Target, an archaeal AtuA-like ferredoxin-fold domain-containing protein: MDNISIKLSELVHGRSGDKGDKINIALICHKRQWLPLLESVITPELLAKWFKGWSEGPFEVFPVCGVGAVNCLIHNVLQGGGTVSKRIDAQGKAVGQVLLGVEIAIDSKLAKRVGFDPSLL

Starting minibinder: MLIVTIQYSKKKGLYFVELVDEDIGEPPIELWLTKEDVPELKELLRNTLDPSGDDVKFIFDDKEIN

In silico complex, binder last:
Amino acid sequence: MDNISIKLSELVHGRSGDKGDKINIALICHKRQWLPLLESVITPELLAKWFKGWSEGPFEVFPVCGVGAVNCLIHNVLQGGGTVSKRIDAQGKAVGQVLLGVEIAIDSKLAKRVGFDPSLL
Amino acid sequence: MLIVTIQYSKKKGLYFVELVDEDIGEPPIELWLTKEDVPELKELLRNTLDPSGDDVKFIFDDKEIN
């Protein structure tokens, strides 16, 4: 298995926000053809790992194929009750920025197939 | 603020869409979208960001491009 490590921001731009006890994350590929690579990485299982301790799920990933994006929905976030709504709103927006700096493992063969070359960054 | 500029190219029959994020130091994203794709982008961003809270702004530029 030939995995390489990249920062998420090399594949996508990301924005996030929250409403109530949920966080939405929009991850938009810099190039639409990279969507299969992004889908291979951004899975409910990865989201569960990322949000361990903050949410027990469910975690959903919805491709937006025409745009080249995935929409991620994180349910039942621990600080998502109504009593902390102002704090959650700020935290929800920050999630997208934090995730752009996270290292992810990608399949080098799939990267080549979709034309993603991290050496060109 | 995420600035989304949408311009139509009659030559290509597609919308050129540029996403510029003033709050995050990432390069702009450039997309060529069909007329059916544009509403999907709008829905994605509206489900994620609050347009009334100055998180995202959509600019539809009437000027045609090549």

However plausible they seem, the structures and binding effects described here were all computed, not measured.

The first trial, p.Thr48Pro + p.Leu49Phe, ranked worse than the starting design, which remained the incumbent. Binder Thr48, in helix 1, had rested against target Ser16, Asn24 and Ala26 and made a backbone hydrogen bond with Gly17, while the adjoining binder loop set Leu49 against target Arg15. The variant could not be placed reliably on the target. Proline may have distorted the end of the helix, but its effect was not separated from that of the bulkier phenylalanine.

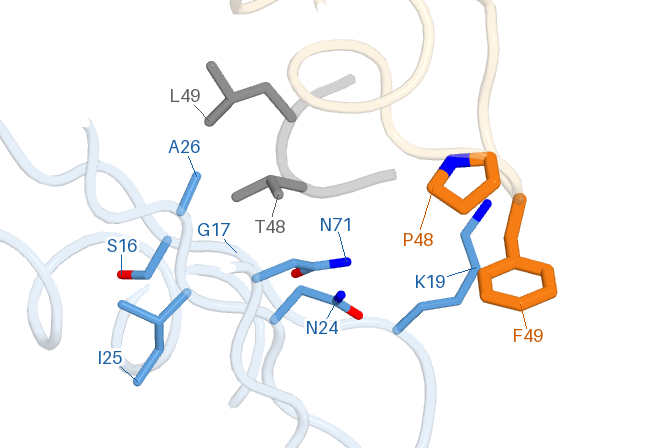
The p.Thr48Pro + p.Leu49Phe variant laid onto the earlier pose, with old side chains gray, new ones orange and target residues, including Ser16, Gly17 and Asn24, blue. These views use one predicted model apiece and draw its polar contacts as dashes; a bond that most other predictions lack is treated as absent in the text.

With p.Lys42Met + p.Asp55Gly, the design ranked far worse. Binder Lys42, in helix 1, had made no consistent contact, whereas loop residue Asp55 had formed a salt bridge with target Lys93. Glycine removes that charge and loosens the backbone, a plausible reason why no dependable binding mode emerged, although the methionine may also have contributed.

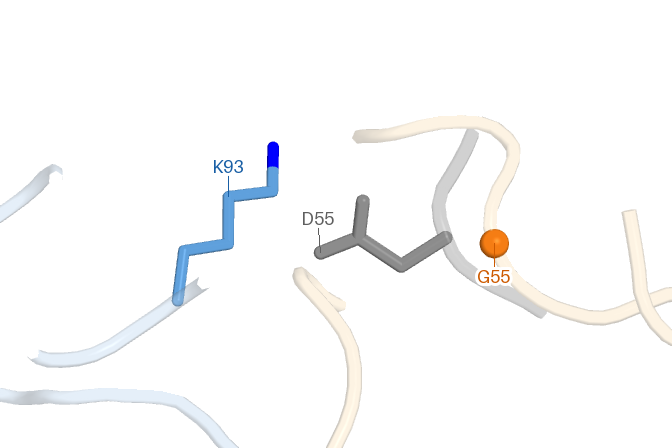
The site of p.Asp55Gly, with target Lys93.

The pair p.Asp37Glu + p.Leu49Asp ranked about level with the incumbent and was not kept. Binder Asp37, in helix 1, had formed a salt bridge with target Arg32 and lain against Gly66. The variant sat differently, with Glu37 forming salt bridges to target Arg15 and Arg87 and a hydrogen bond to Gln97. Binder Asp49 lost the leucine's contact with target Arg15 and found no lasting replacement. Because the binder had moved, this said little about glutamate at the original site.

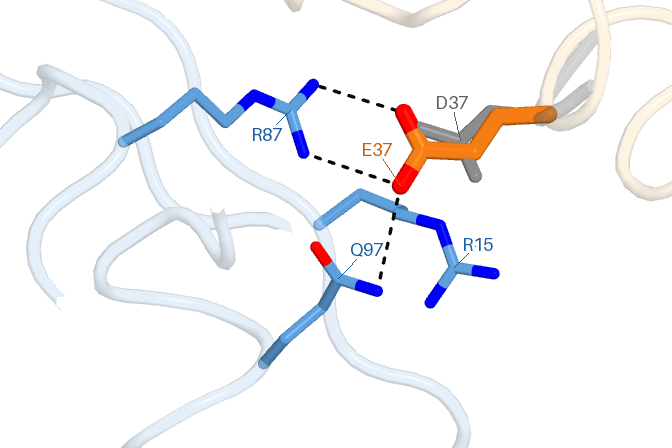
The p.Asp37Glu substitution near target Arg15, Arg87 and Gln97, with the old binder laid onto the new pose.

Next, p.Leu2Arg + p.Asp37Asn ranked far worse. Binder Leu2, in strand 1, had only grazed target His13 and Arg15. An arginine there might be repelled by Arg15, and a neutral asparagine at binder position 37 could not preserve the salt bridge to target Arg32. Both readings were inferences from the old contacts, since the variant's placement was uncertain.

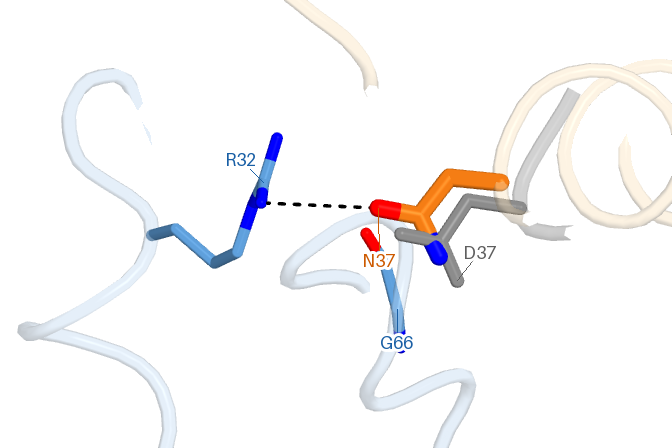
The site of p.Asp37Asn, with target Arg32 and Gly66.

The trial of p.Glu26His + p.Leu41Trp ranked far worse than the incumbent. Binder loop residue Glu26 had leaned on target His13, and Leu41, in the binder's helix 1, on target Val67. No convincing complex was predicted. Tryptophan may have been too large for the space beside Val67, though the histidine could not be ruled out as a cause.

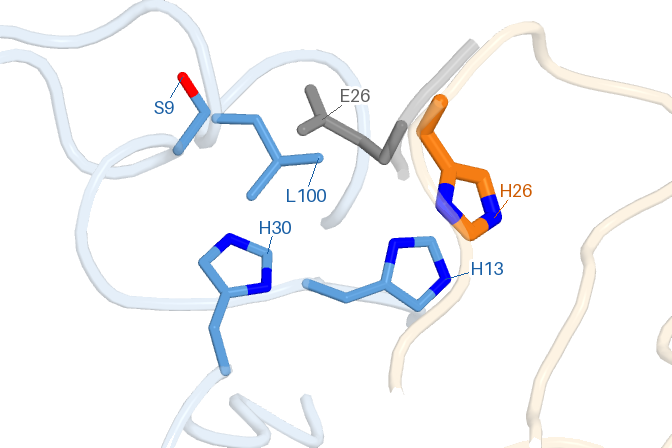
The p.Glu26His substitution among target Ser9, His13, His30 and Leu100.

A variant carrying p.Trp32Tyr + p.Leu44Val ranked worse. Binder Trp32, in strand 3, had merely brushed target Arg32, but Leu44, in helix 1, had nestled against target Ala26, Ile28 and Asn71. Valine is shorter than leucine and may have failed to reach across this largely hydrophobic patch of strand surface. The variant's position was too uncertain to confirm that.

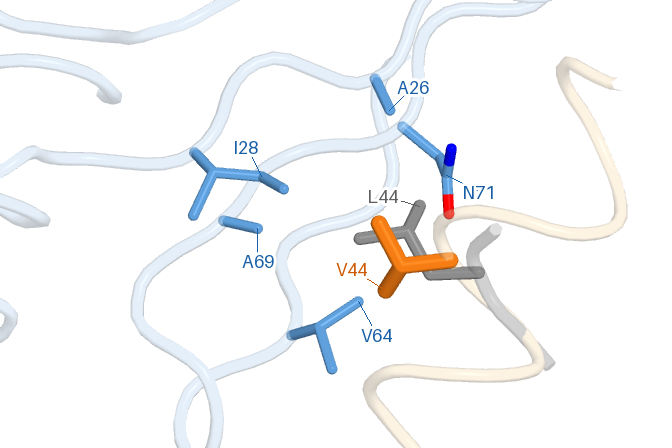
The site of p.Leu44Val, with target Ala26, Ile28, Val64, Ala69 and Asn71.

Combining p.Asp23Glu + p.Ile29Trp gave a design that ranked worse. Binder loop residue Asp23 had formed a salt bridge with target Arg15, which Glu23 did not maintain despite its equal charge. In binder strand 3, Ile29 had touched target His13, Ile28 and His30, and Trp29 kept only His13 and Ile28. The unchanged binder Asp21 also lost its hydrogen bond and packing with target His13, suggesting that the larger side chains had disturbed a closely fitted region.

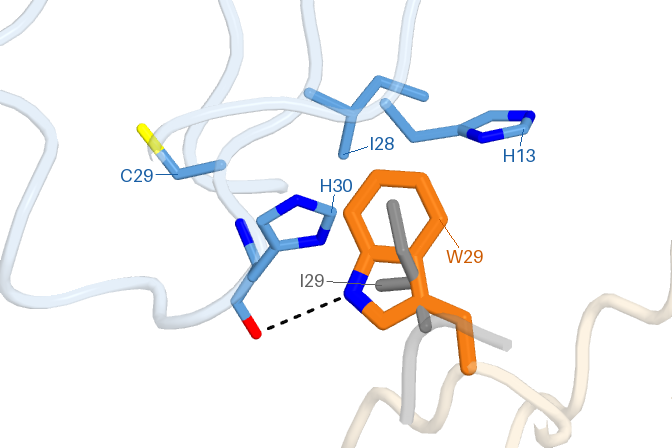
The p.Ile29Trp substitution beside target His13, Ile28, Cys29 and His30.

With p.Asp37Asn + p.Leu44Pro, the ranking was far worse. Asparagine again removed the binder charge that had paired with target Arg32. Proline took away the leucine covering target Ala26, Ile28 and Asn71 and, lacking a backbone amide hydrogen, probably disrupted helix 1 as well. Either could explain why the variant found no well-defined position.

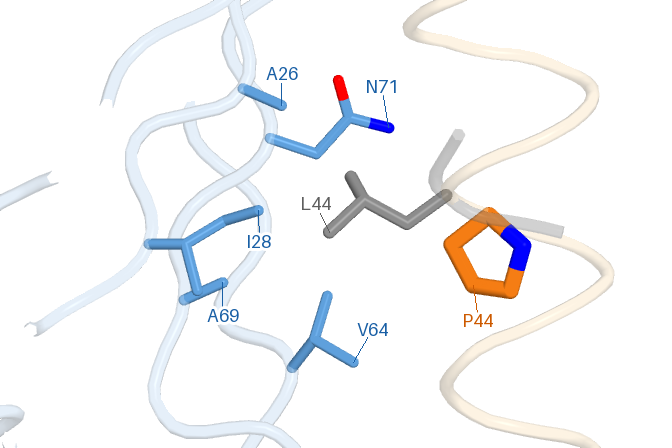
The site of p.Leu44Pro, with target residues including Ala26, Ile28 and Asn71.

The pair p.Glu40Asp + p.Thr48Val ranked better and became the incumbent. Binder position 40, in helix 1, stayed marginal, skimming target Val64 and Val67 but no longer Gly66. Binder Val48 kept the threonine's contacts with target Ser16, Asn24 and Ala26 and added Arg15 and Ile25, although the backbone hydrogen bond to Gly17 was no longer seen. Binder Asn47 also settled against target Asn24. Valine resembles threonine in shape, with a methyl in place of the hydroxyl, so broader nonpolar packing was a plausible explanation, but neither substitution was tested alone.

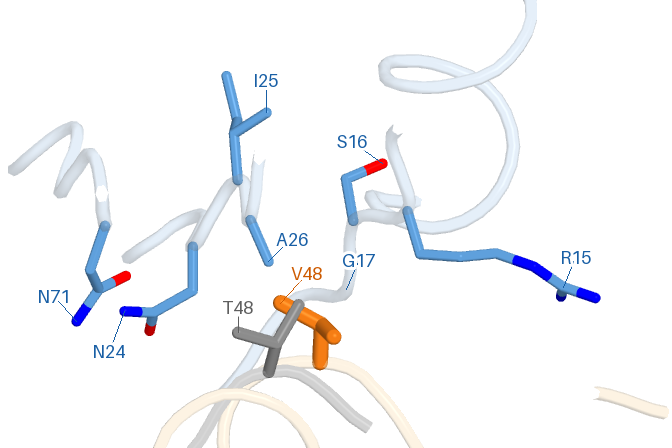
The p.Thr48Val substitution among target residues including Arg15, Ser16, Asn24, Ile25 and Ala26.

On that background, p.Glu26Ile + p.Leu31Arg ranked better, and both substitutions were carried forward. Binder Ile26 lay against target His13 as the glutamate had, now offering the ring a nonpolar surface. In binder strand 3, Leu31 had scarcely reached target Val67, whereas Arg31 hydrogen-bonded to the backbone of target Cys29, His30 and Val67 and lay alongside Arg32. Arginine's length and hydrogen-bond donors suit exposed backbone carbonyls. This was the more visible change, though the gain belonged to the pair.

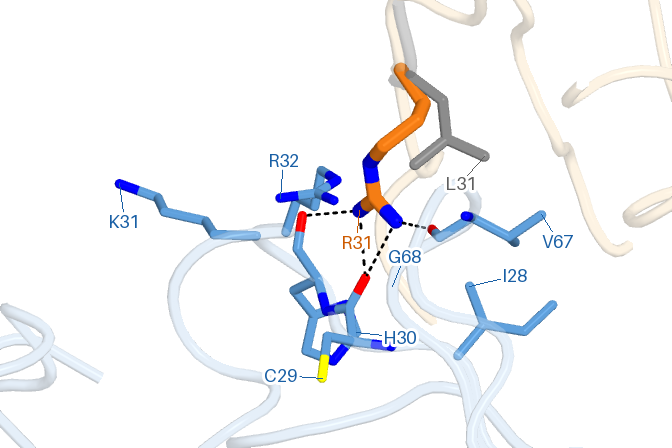
The site of p.Leu31Arg, with target residues including Cys29, His30, Arg32 and Val67.

Then p.Asp40Phe + p.Val48Ser ranked far worse. Binder Phe40 made only glancing contact with target Val64. Binder Ser48 retained target Asn24 but gave up Arg15, Ser16, Ile25 and Ala26. Elsewhere, binder Ile24, Leu44 and Asn47 lost contact with target Leu100, Ile28 and Asn24, respectively. New contacts, from binder Leu2 to target Arg15 and from binder Leu49 to target Ser16 and Asn24, evidently did not compensate. Serine was probably too small and polar for a site that branched side chains had filled.

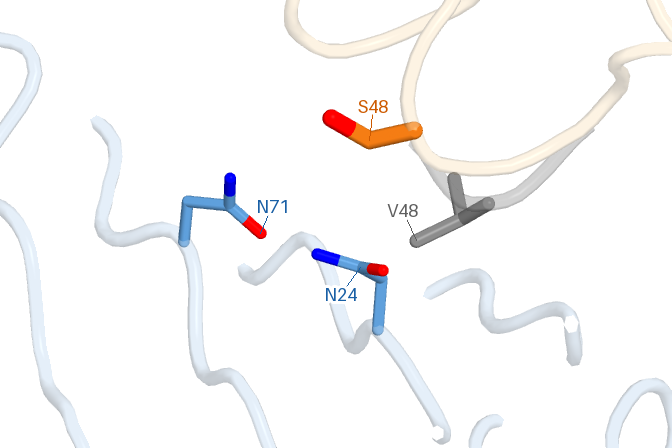
The p.Val48Ser substitution near target Asn24 and Asn71, with the old binder laid onto the new pose.

A design with p.Met1Ile + p.Ile26Pro ranked worse than the incumbent. The binder's first residue only brushed target Arg15, both before and after. Binder Pro26, however, no longer held the contact that isoleucine had made with target His13. Proline's short, rigid ring may have lacked the reach or reshaped the loop.

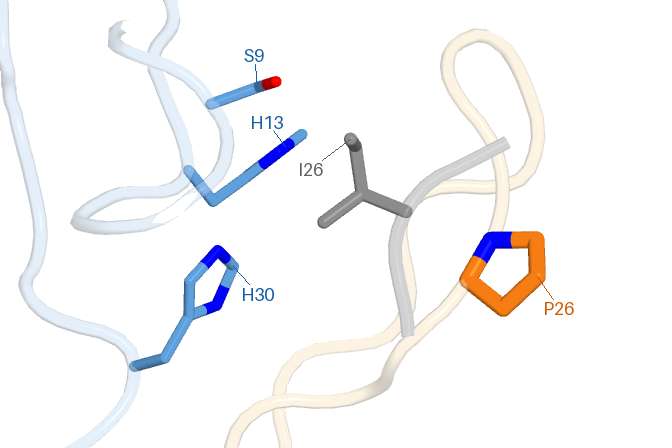
The site of p.Ile26Pro, with target Ser9, His13 and His30.

For p.Arg31Gln + p.Leu44Asp, the ranking was far worse. Glutamine is shorter than arginine and neutral, so it was unlikely to reproduce the hydrogen bonds from binder Arg31 to the target backbone. Aspartate at binder position 44 put a charge where leucine had met target Ala26 and Ile28, and burying it would be costly. With no trustworthy model of the complex, neither explanation could be checked.

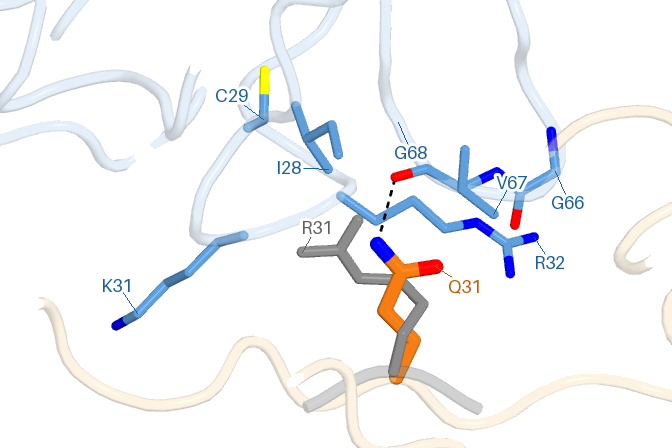
The p.Arg31Gln substitution beside target residues including Cys29, Arg32 and Val67.

The trial of p.Leu41Met + p.Leu45Arg ranked far worse. In binder helix 1, Leu41 had sat against target Val67, and Leu45 had lightly touched target Ile28. The variant's binding mode was unresolved. A charged residue on this hydrophobic helix face may have upset the interface or the binder's own fold, and the flexible methionine may have fitted less snugly than leucine.

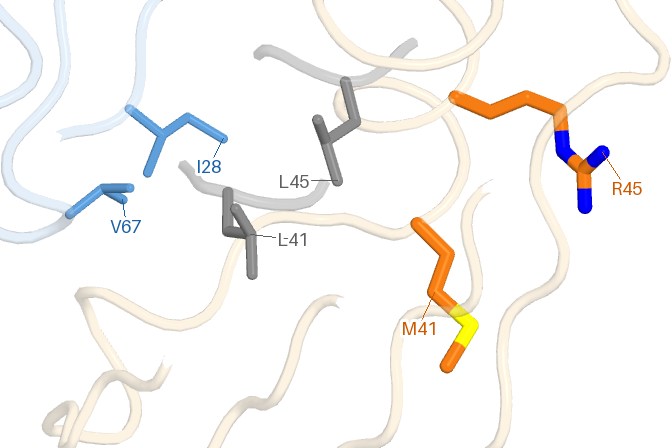
The p.Leu41Met + p.Leu45Arg variant laid onto the earlier pose, with target Ile28 and Val67.

With p.Ile24Val + p.Arg46Tyr, the design ranked better and replaced the incumbent. Binder loop residue Ile24 had contacted target His13, Arg15, Gln97 and Leu100, and the smaller Val24 kept only His13. Binder position 46, in helix 1, had no persistent target contact as either arginine or tyrosine. The contacts did not explain this improvement.

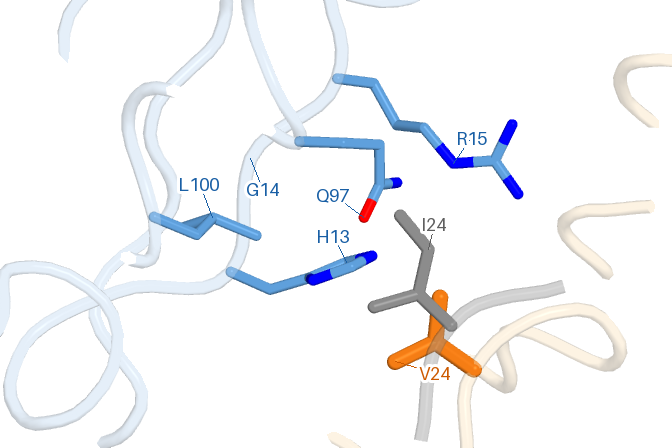
The site of p.Ile24Val, with target His13, Gly14, Arg15, Gln97 and Leu100.

The pair p.Asp21Tyr + p.Asn47Gln ranked far worse. Binder Asp21, in strand 2, had touched and hydrogen-bonded to target His13 while forming a salt bridge with Arg15. Tyr21 still lay against both but made neither polar interaction. Binder Gln47 kept its contact with target Asn24 and added a hydrogen bond, so loss of the carboxylate seemed the likelier cause.

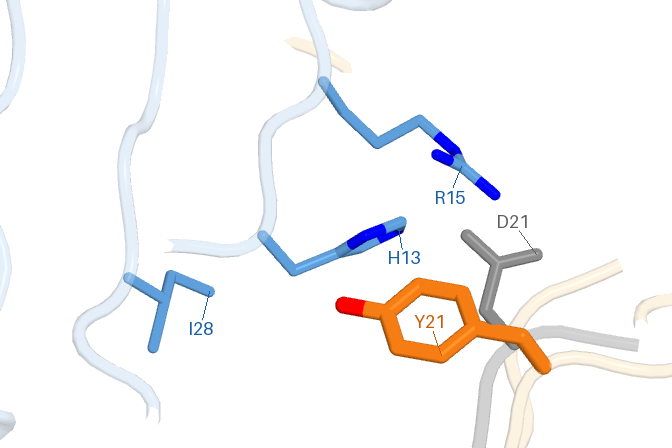
The p.Asp21Tyr substitution beside target His13, Arg15 and Ile28.

The best design overall carried p.Ile24Val + p.Glu26Ile + p.Leu31Arg + p.Glu40Asp + p.Arg46Tyr + p.Thr48Val. It ranked far better than the start, and its interface was predicted with confidence.

Final sequence: MLIVTIQYSKKKGLYFVELVDEDVGIPPIERWLTKEDVPDLKELLYNVLDPSGDDVKFIFDDKEIN

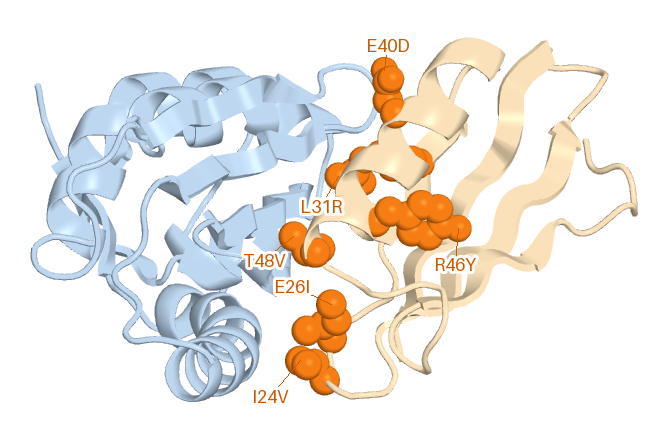
The whole final complex, with the target pale blue, the binder pale orange and side chains that differ from the start as orange spheres.

The predictions favored a hydrophobic helix face laid across the target's strands and neighboring loop. Binder Leu41 met target Val67, binder Leu44 covered target Ala26, Ile28 and Asn71, and the compact binder Val48 filled the site around target Ser16, Asn24 and Ile25. Nearby, they favored branched nonpolar residues, with binder Val24 and Ile26 against target His13, binder Ile29 against target Ile28 and His30, and binder Leu49 along target Arg15.

The preferred polar contacts were short acidic side chains at binder positions 21 and 23 for target Arg15, an acid at binder position 55 for target Lys93, and arginine at binder position 31 to reach the target backbone at Cys29, His30 and Val67. Binder Asp37 ended against target Gly66 without its original salt bridge, so the need for its charge was less certain.

Designs ranked worse when they included proline at binder position 26, 44 or 48, a smaller side chain at 44 or 48, a charge at 44 or 45, an aromatic at 21, 29 or 41, or a neutral residue at 37 or 55. Because every substitution was tested with a partner, these were features of poorly ranked pairs, worth avoiding but not individually shown to weaken predicted binding.